# Mutations in an antibody Fv against a sigma-70 region 4 domain protein

The target was an RNA polymerase sigma-70 region 4 domain-containing protein from Alicyclobacillaceae, and the sequence used may represent a single domain of it. The site was largely helical, combining a surface rich in arginine and glutamate with a hydrophobic stretch that ran from a helix into a loop.

Target sequence: MKLAKEKRREIVRALKLYRLYVQAGVHPGYEPRITPAYSLAPSGETNVVQDSTGDTAQRNTDGERERREHVERVHRALEALKPMERRIIECAYFRDMTTIEICEELAICERTAHRTKATALVKLAIVFGLLTPEEEREAAEVL

Starting Fv: VH: EVTLKESGPALVKPTQTLTLTCTFSGFSLSEYGVGVGWIRQPPGKALEWLANIYWNDDKFYNPSLKNRLTISKDTSKNQVVLTMTNMDPVDTATYYCARVEYTQLDVWGQGTMVTVSS VL: DIQMTQSPSSLSASVGDRVTITCLASEDSNDLLAWYQQKPGKAPKLLIYAASNLESGVPSRFSGSGSGTDYTLTISSLQPEDFATYYCQQGLVRPWTFGGGTKVEIK

Co-folded model of the target and the binder:
């Protein structure tokens, strides 16, 4: 089964937003089974806009809650993937690696890399509730 | 804190339409990937999934109920409404609403018992 | 539709025992399986999601395992408060379906 481009684009957007929030220091409010974003290691240089503690006389905001909840939802979705599926998603969408680079990193062939990525995206589409009942049945037959 | 509460009639006559309202707090249906689902449980029996509605207004129904179900949401009121037509005594059950986090039901309401009898 | 078959339908065990409950799916459920605990007169409570992940606030004596069609919920040391009925649920395809339940009674 091939995932519709619109649904794939929506999933990729959610994954990239998750990466952005984790890199900005947003964490789940629960203790996750896997490390959030595989410890997208903070660069040795700060890419985060410095926030003065005096500046933040801010109370909790809806924006901060929404970012944490997005991180929690995507992280929980990643926990539904098998280890290799998760590794492929990280390589492709958190590290922006090409297929050739993924094959070298994970010691797999291109066919396996493409198939595993396709499987992972279909699983995320199921988890995000993006598939119709007919599409879910098609996905179940090829997973 | 996330909470959900079911409201509606405790007694319905056969053939009537049941309308149940789920009122929730601590989350919004505008949040990506979030939904609300309805599940029922006849006395002493197993759980049965009825319907889901998601943040993007996607709706899913149990086909065994053959177009008897309609689900809708009012995001501004934090409410989801389930309508079930042509009620029958076999539909007597406790009805739950629950928050859907993708493929599971992570927070449930307390449930409301609906009895269908003449 | 994916049918979920739980076994046993009931069991009796002593405090401190290791308890194992099995859920068999009629089709591969791809680890999109949850476990719920329901105490008499109460709503179900999520214990395990995606086959093996412990929900926040759930005691560590609960664990889930399995894949494909065969899934297991384990309570490593049964406590008096674990008296309940347990349900599995597959989330791979609609309609989502639950197992018939396993009633756990404490001796």
């Amino acid at each position: 089964m091939k995932l519709a481009k619109e649904k794939r684009r929506e999933i990729v957007r959610a994954l990239k937003l998750y990466r952005l929030y984790v890199q900005a220091g947003v964490h789940p409010g629960y203790e996750p089974r896997i490390t959030p974003a595989y410890s997208l290691a903070p660069s040795g240089e700060t890419n985060v806009v410095q926030d003065s503690t005096g500046d933040t006389a801010q109370r909790n905001t809806d924006g901060e809650r929404e970012r944490r909840e997005h991180v929690e939802r995507v992280h929980r979705a990643l926990e539904a993937l098998k280890p290799m599926e998760r590794r492929i998603i990280e390589c492709a969408y958190f590290r922006d690696m090409t297929t050739i680079e993924i094959c070298e990193e994970l010691a797999i062939c291109e066919r396996t890399a493409h198939r595993t990525k396709a499987t992972a995206l279909v699983k995320l589409a199921i988890v995000f509730g993006l598939l119709t009942p007919e599409e879910e049945r098609e996905a179940a037959e090829v997973l | 804190e996330v909470t959900l509460k079911e409201s509606g009639p405790a007694l319905v006559k056969p053939t009537q339409t049941l309308t149940l309202t789920c009122t929730f707090s601590g989350f919004s249906l505008s949040e990506y990937g979030v939904g609300v689902g309805w599940i029922r449980q006849p006395p002493g029996k197993a759980l049965e999934w009825l319907a889901n509605i998601y943040w993007n207004d996607d709706k899913f129904y149990n086909p065994s109920l053959k177009n008897r179900l309609t689900i809708s949401k009012d995001t501004s009121k934090n409410q989801v409404v389930l309508t079930m037509t042509n009620m029958d005594p076999v539909d007597t059950a406790t009805y739950y609403c629950a928050r859907v986090e993708y493929t599971q039901l992570d927070v449930w309401g307390q449930g409301t018992m609906v009895t269908v009898s003449s | 539709d994916i049918q979920m078959t739980q076994s046993p339908s009931s069991l009796s065990a002593s405090v401190g025992d290791r308890v194992t409950i099995t859920c068999l799916a009629s089709e591969d459920s791809n680890d999109l399986l949850a476990w719920y605990q329901q105490k008499p007169g109460k709503a179900p409570k999520l214990l395990i999601y995606a086959a093996s992940n412990l929900e926040s606030g759930v005691p560590s004596r609960f664990s889930g395992s399995g894949s494909g069609t065969d899934y297991t919920l384990t309570i490593s040391s049964l406590q008096p408060e674990d008296f309940a009925t347990y349900y599995c649920q597959q989330g791979l395809v609609r309609p989502w379906t639950f197992g018939g339940g396993t009633k756990v009674e404490i001796k």

All structures and binding effects described here were computed, and should be read as plausible estimates rather than measurements. Binder residues are labelled VH or VL and numbered sequentially along each chain, not by an antibody scheme. Each mutant was made from, and compared with, the incumbent, meaning the best design up to that point.

## VH Tyr32Asn

VH Tyr32, in CDR-H1, lay against target Glu10, Ala14 and Phe128, and its backbone hydrogen-bonded to target Arg73. With asparagine in its place, predicted affinity fell sharply, and the starting design remained the incumbent. The mutant could not be placed reliably on the target. A small polar amide probably could not fill the partly hydrophobic space that the ring had occupied.

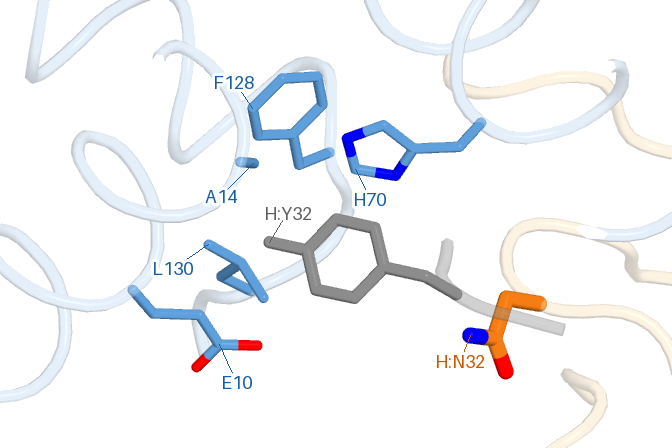
VH Tyr32Asn, with the old side chain in gray, the new one in orange, and target residues including Glu10, Ala14 and Phe128 in blue. Each close-up shows one of several predicted models, with close polar atoms joined by dashes; a bond that most other predictions lack is treated as absent in the text.

## VL Asn30Glu

In CDR-L1, VL Asn30 touched target Leu143 and made a backbone hydrogen bond to target Lys123. Mutation to glutamate was predicted to be severely damaging and was not kept. No dependable model of the complex emerged. The added length or charge may have fitted poorly beside the leucine, despite the nearby lysine.

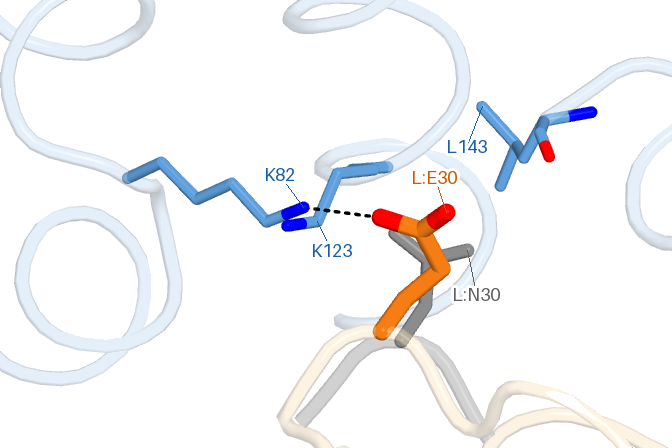
VL Asn30Glu with target Lys82, Lys123 and Leu143.

## VH Tyr32Phe

This mutation removed the hydroxyl from VH Tyr32, whose ring met target Glu10, Ala14 and Phe128. It was predicted to strengthen binding, and the mutant became the incumbent. Phenylalanine stayed against Ala14 and Phe128, while VH Glu101 gained packing against target Arg73 and VH Glu31 came near the like-charged target Glu66. Given the asparagine result, the patch appeared to favor a nonpolar ring.

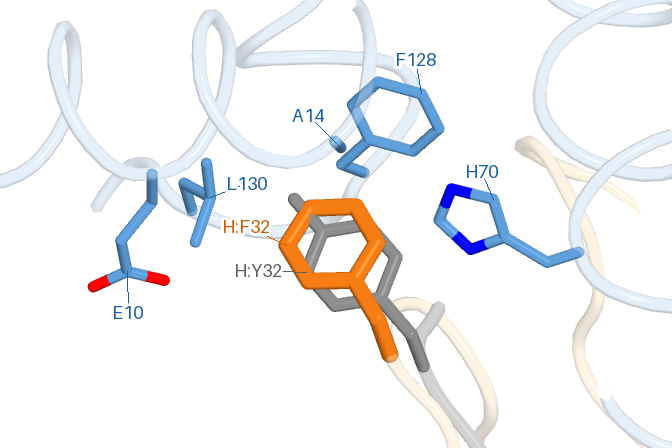
VH Tyr32Phe with target Glu10, Ala14 and Phe128.

## VL Ser52Gln

VL Ser52 of CDR-L2, which only grazed target Arg33, was changed to glutamine. Predicted affinity was essentially unchanged, so the incumbent stood. The longer side chain made equally marginal contact with Arg33, suggesting that extra reach offered little at this edge of the site.

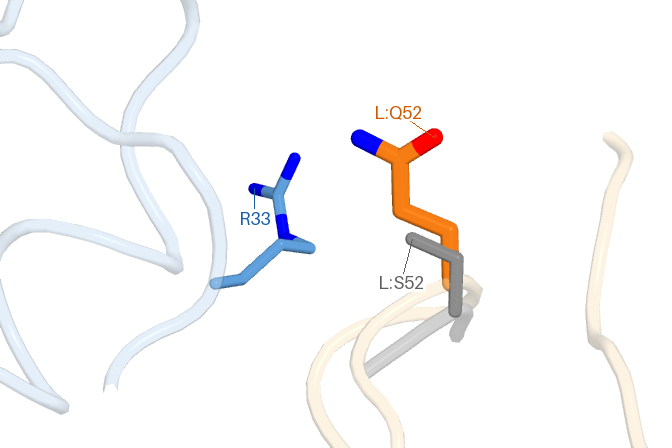
VL Ser52Gln beside target Arg33.

## VL Tyr49Asp

The framework residue VL Tyr49 rested on target Arg76 and hydrogen-bonded to target Glu79. Substituting aspartate was predicted to weaken binding greatly, and tyrosine was retained. Aspartate scarcely reached Arg76 and lost the hydrogen bond, although VL Asn30 gained contact with target Lys123. The acid was probably too short to pair with the arginine, and may also have been repelled by Glu79.

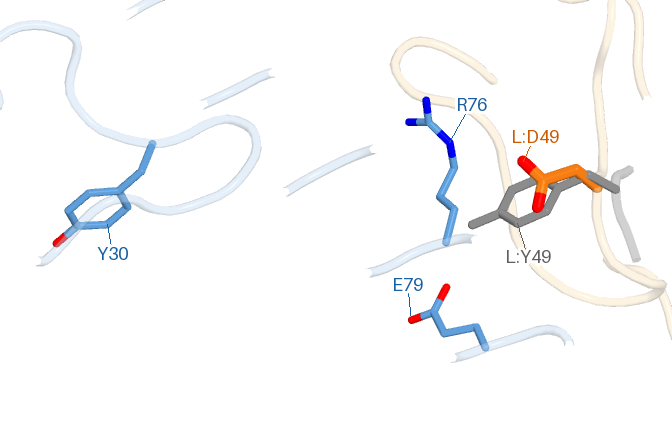
VL Tyr49Asp with target Tyr30, Arg76 and Glu79.

## VL Val93Asn

Asparagine replaced VL Val93, a CDR-L3 residue that sat against target Glu136 and Arg137. Predicted affinity fell steeply, and the mutant was set aside. The amide hydrogen-bonded to the backbone of Glu136, and VL Leu32 picked up contact with target Ile126, but the valine's packing was gone. That close nonpolar fit was apparently worth more than the new bond.

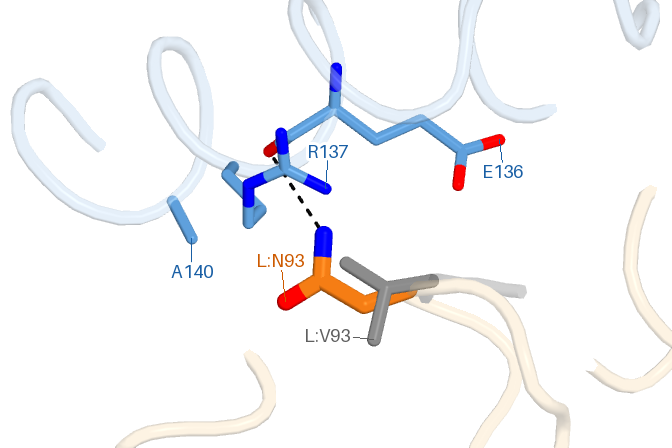
VL Val93Asn with target Glu136, Arg137 and Ala140.

## VH Glu101Asn

VH Glu101, in CDR-H3, lay alongside target Arg73 and formed a salt bridge with it. The change to asparagine was predicted to be tolerated, without a gain that would displace the incumbent. Asparagine kept the packing but not the bridge, and VH Phe32 gained contact with target His70. Either the charge pair contributed little overall, or the new contact offset its loss.

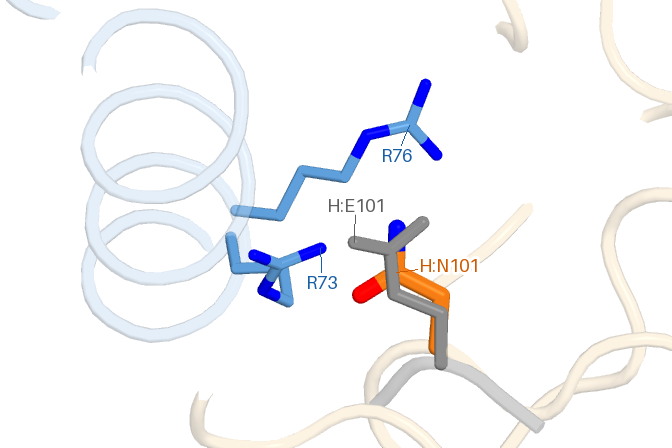
VH Glu101Asn with target Arg73 and Arg76.

## VH Asn56Phe

VH Asn56 of CDR-H2 had only glancing contact with target Leu130. Phenylalanine here was predicted to weaken binding and was not carried forward. The ring did settle against Leu130, so the contacts did not explain the loss. One possibility was that the binder loop needed asparagine to hold its shape.

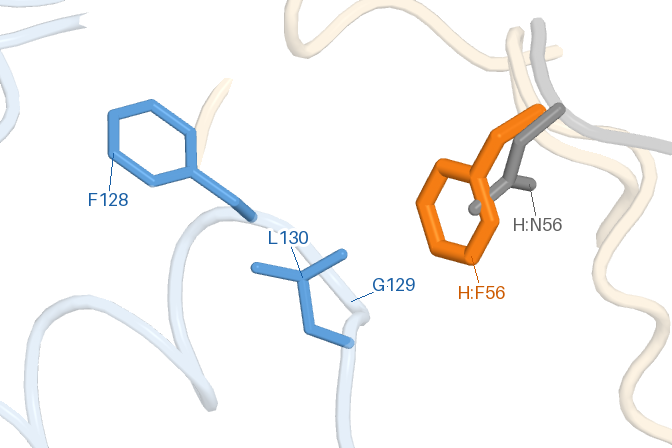
VH Asn56Phe with target Phe128, Gly129 and Leu130.

## VL Leu92Lys

In CDR-L3, VL Leu92 made a hydrophobic contact with target Ala140. Lysine caused a large fall in predicted affinity, leaving the incumbent in place. The modelled binding arrangement was too uncertain to assign contacts. A likely cause was the cost of bringing a charge against a nonpolar surface.

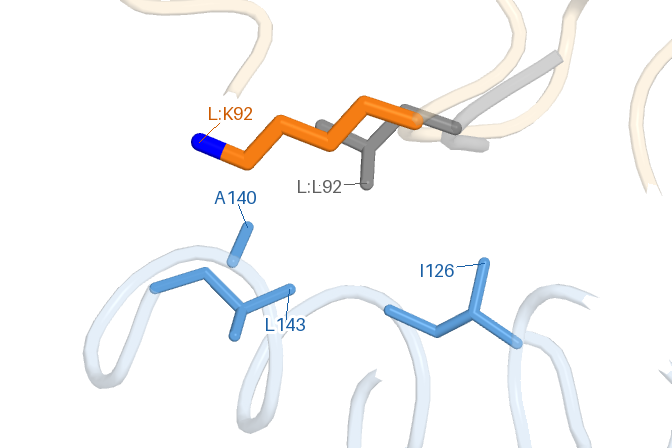
VL Leu92Lys with target Ile126, Ala140 and Leu143.

## VH Phe32Ile

VH Phe32, which contacted target Ala14 and Phe128, was exchanged for isoleucine. Predicted affinity fell, so phenylalanine stayed. Isoleucine touched both residues as well as target Glu10, while VH Glu31 gained a hydrogen bond to target His70 and moved away from target Glu69. These contacts gave no obvious reason for the decline, but the variants at this position together suggested that a flat aromatic shape mattered in addition to hydrophobicity.

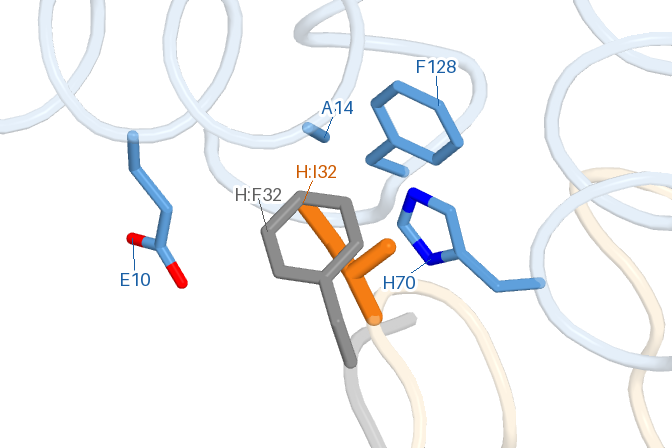
VH Phe32Ile with target Glu10, Ala14, His70 and Phe128.

## VL Asn53His

Histidine was introduced at VL Asn53, a CDR-L2 residue just within reach of target Arg33 and Glu79. Predicted binding held about level, and the mutation was not adopted. The ring lay against both residues and hydrogen-bonded to the backbone of Glu79. On this polar surface, the added contacts may only have repaid the cost of displacing water.

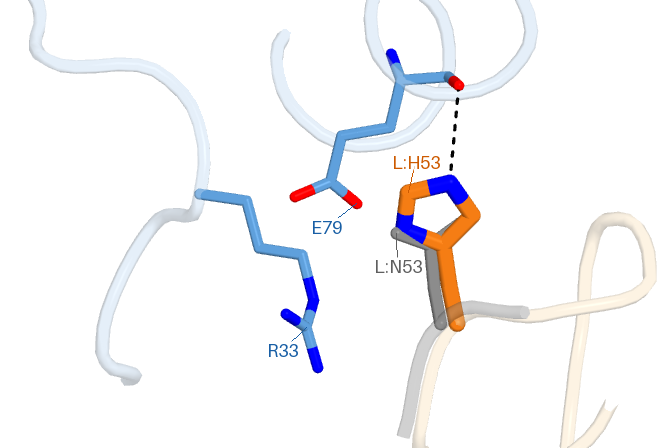
VL Asn53His with target Arg33 and Glu79.

## VH Asp58Asn

VH Asp58, in CDR-H2, brushed target Gly129. Converting the acid to its amide was predicted to be advantageous, and this mutant took over as the incumbent. Asparagine hydrogen-bonded to the backbone of Gly129, and VH Phe60 gained contact with target Thr132. Unlike aspartate, asparagine can donate a hydrogen bond to a backbone carbonyl, which plausibly suited it to this target loop.

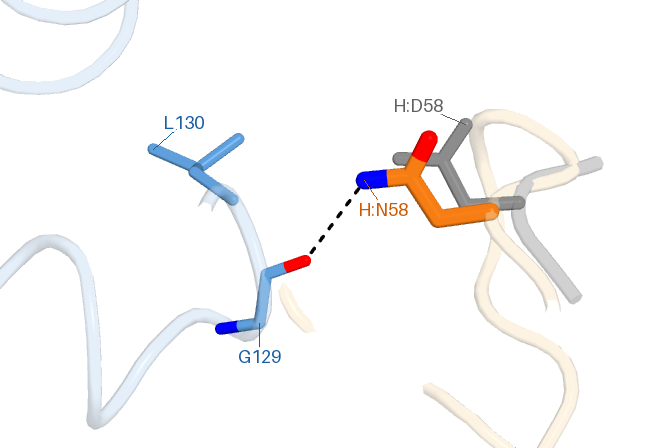
VH Asp58Asn with target Gly129 and Leu130.

## VH Arg99Asn

VH Arg99 of CDR-H3 held its positive charge near that of target Arg73. Replacing it with asparagine had no appreciable effect on predicted affinity, and the arginine was kept. The new residue made no consistent contact with the target. The repulsion may have been weak, or balanced by the arginine's attraction to nearby target acids.

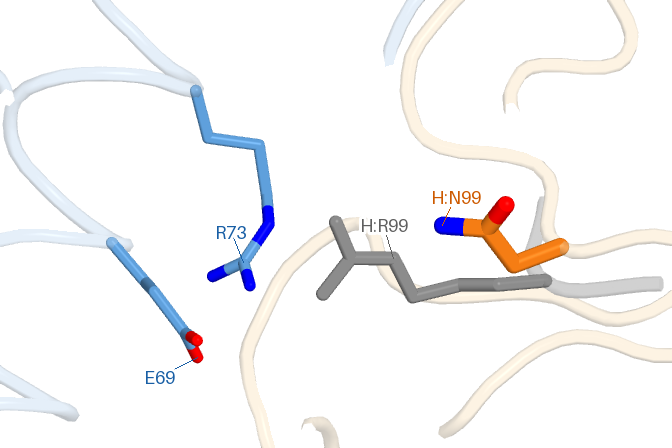
VH Arg99Asn with target Glu69 and Arg73.

## VL Asn30Tyr

In the incumbent, VL Asn30 hydrogen-bonded to target Lys123 and touched target Leu143. Tyrosine at this position was predicted to be damaging and was discarded. It bonded to Lys123 through its backbone, lay against Leu143 and hydrogen-bonded to that residue's backbone. Elsewhere, VH Asn58 gained a bond to the backbone of target Leu130, but VL Val93 lost its packing against target Glu136. As with glutamate, a larger side chain may have disturbed the seating of the VL loops.

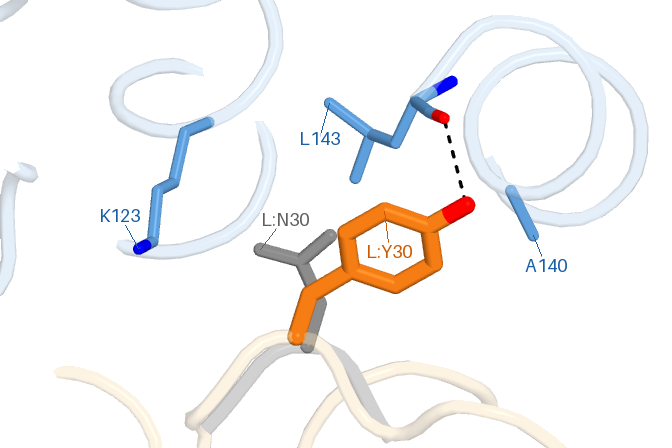
VL Asn30Tyr with target Lys123, Ala140 and Leu143.

## VH Tyr54Phe

VH Tyr54, in CDR-H2, covered target Gly129. When it became phenylalanine, predicted affinity fell, and the incumbent was unchanged. The ring still met Gly129, but VH Trp55 lost contact with target Leu130, and VH Asp106 lost its salt bridge to target Arg76. The hydroxyl therefore seemed to act indirectly, perhaps by helping to position the VH loops.

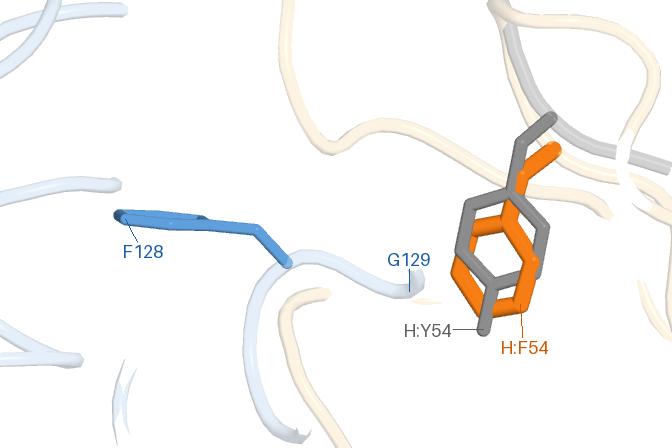
VH Tyr54Phe with target Phe128 and Gly129.

## VH Tyr102Asn

VH Tyr102 of CDR-H3, then lying against target Ala77 and Val127, was mutated to asparagine. Predicted affinity rose, making this mutant the incumbent. Asparagine kept the Val127 contact and hydrogen-bonded to the backbone of target Arg73, although VL Asn30 lost its hydrogen bond to target Lys123. The compact amide probably fitted closer to the helix than the ring had, bringing the backbone within reach.

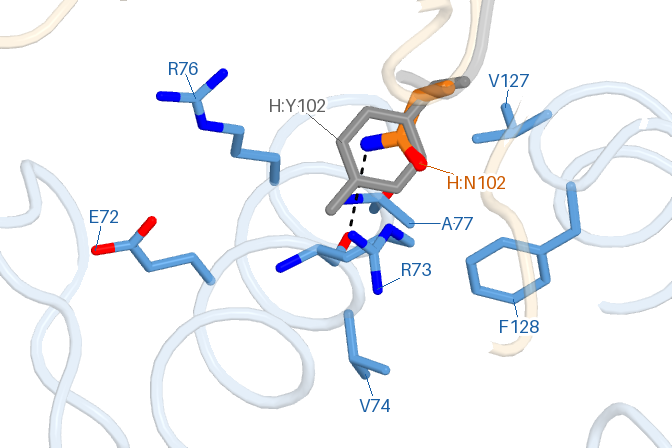
VH Tyr102Asn with target Arg73, Ala77, Val127 and their neighbors.

## VH Phe60Tyr

This mutation added a hydroxyl to VH Phe60, a CDR-H2 residue resting on target Pro133. It was predicted to be tolerated but brought no clear benefit, so phenylalanine remained. Tyrosine preserved the proline contact and hydrogen-bonded to the backbones of target Gly129 and Leu131. Those bonds may simply have replaced equivalent ones to water.

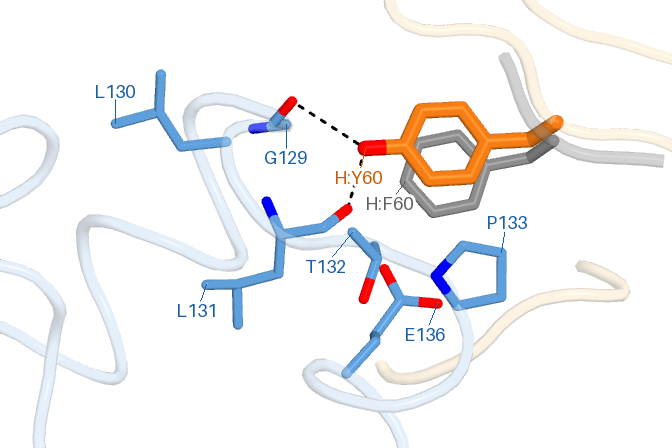
VH Phe60Tyr with target Gly129, Leu131 and Pro133.

## The resulting design and the target's preferences

The best design carried VH Tyr32Phe, VH Asp58Asn and VH Tyr102Asn, with VL unchanged. Its interface was modelled with confidence, and its predicted binding was far stronger than that of the starting Fv.

Final Fv: VH: EVTLKESGPALVKPTQTLTLTCTFSGFSLSEFGVGVGWIRQPPGKALEWLANIYWNDNKFYNPSLKNRLTISKDTSKNQVVLTMTNMDPVDTATYYCARVENTQLDVWGQGTMVTVSS VL: DIQMTQSPSSLSASVGDRVTITCLASEDSNDLLAWYQQKPGKAPKLLIYAASNLESGVPSRFSGSGSGTDYTLTISSLQPEDFATYYCQQGLVRPWTFGGGTKVEIK

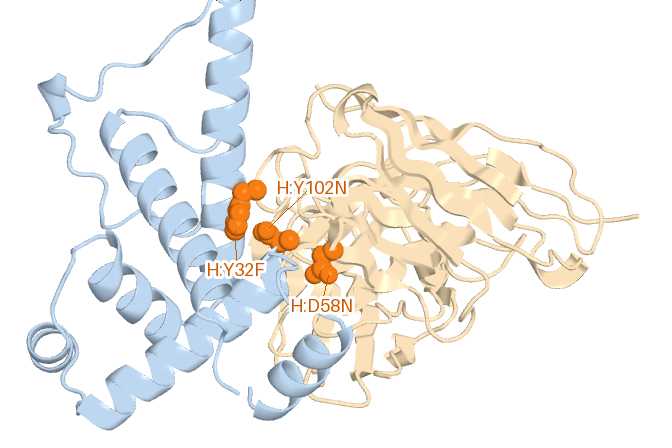
The final complex, with the target in pale blue, the binder in pale orange, and the side chains from VH Tyr32Phe, Asp58Asn and Tyr102Asn as orange spheres.

The predictions favored an interface carried by well-fitted aromatic and aliphatic side chains. These were a nonpolar ring at VH 32 against target Ala14 and Phe128, tyrosine at VL 49 across target Arg76 and Glu79, and leucine and valine at VL 92 and 93 against target Ala140 and Glu136. Tyrosine was preferred to phenylalanine at VH 54, whereas either ring served at VH 60. Asparagine was favored at VH 58 and VH 102, where it bonded to the target backbone at Gly129 and Arg73, respectively.

Salt bridges to target Glu69, Arg73, Arg76 and Glu136 accompanied this packing in the final model, although the charges at VH 99 and VH 101 had each appeared dispensable when tested. VL 52 and VL 53 likewise accepted the larger polar residues tried.

The predictions argued against trading the packing residues at VH 32, VL 49, VL 92 and VL 93 for amides or charges, and against enlarging the asparagines at VL 30 and VH 56. Extra contacts alone did not reliably raise predicted affinity. The favored combination kept the nonpolar packing intact and placed small, neutral hydrogen-bonding groups where the target backbone was accessible.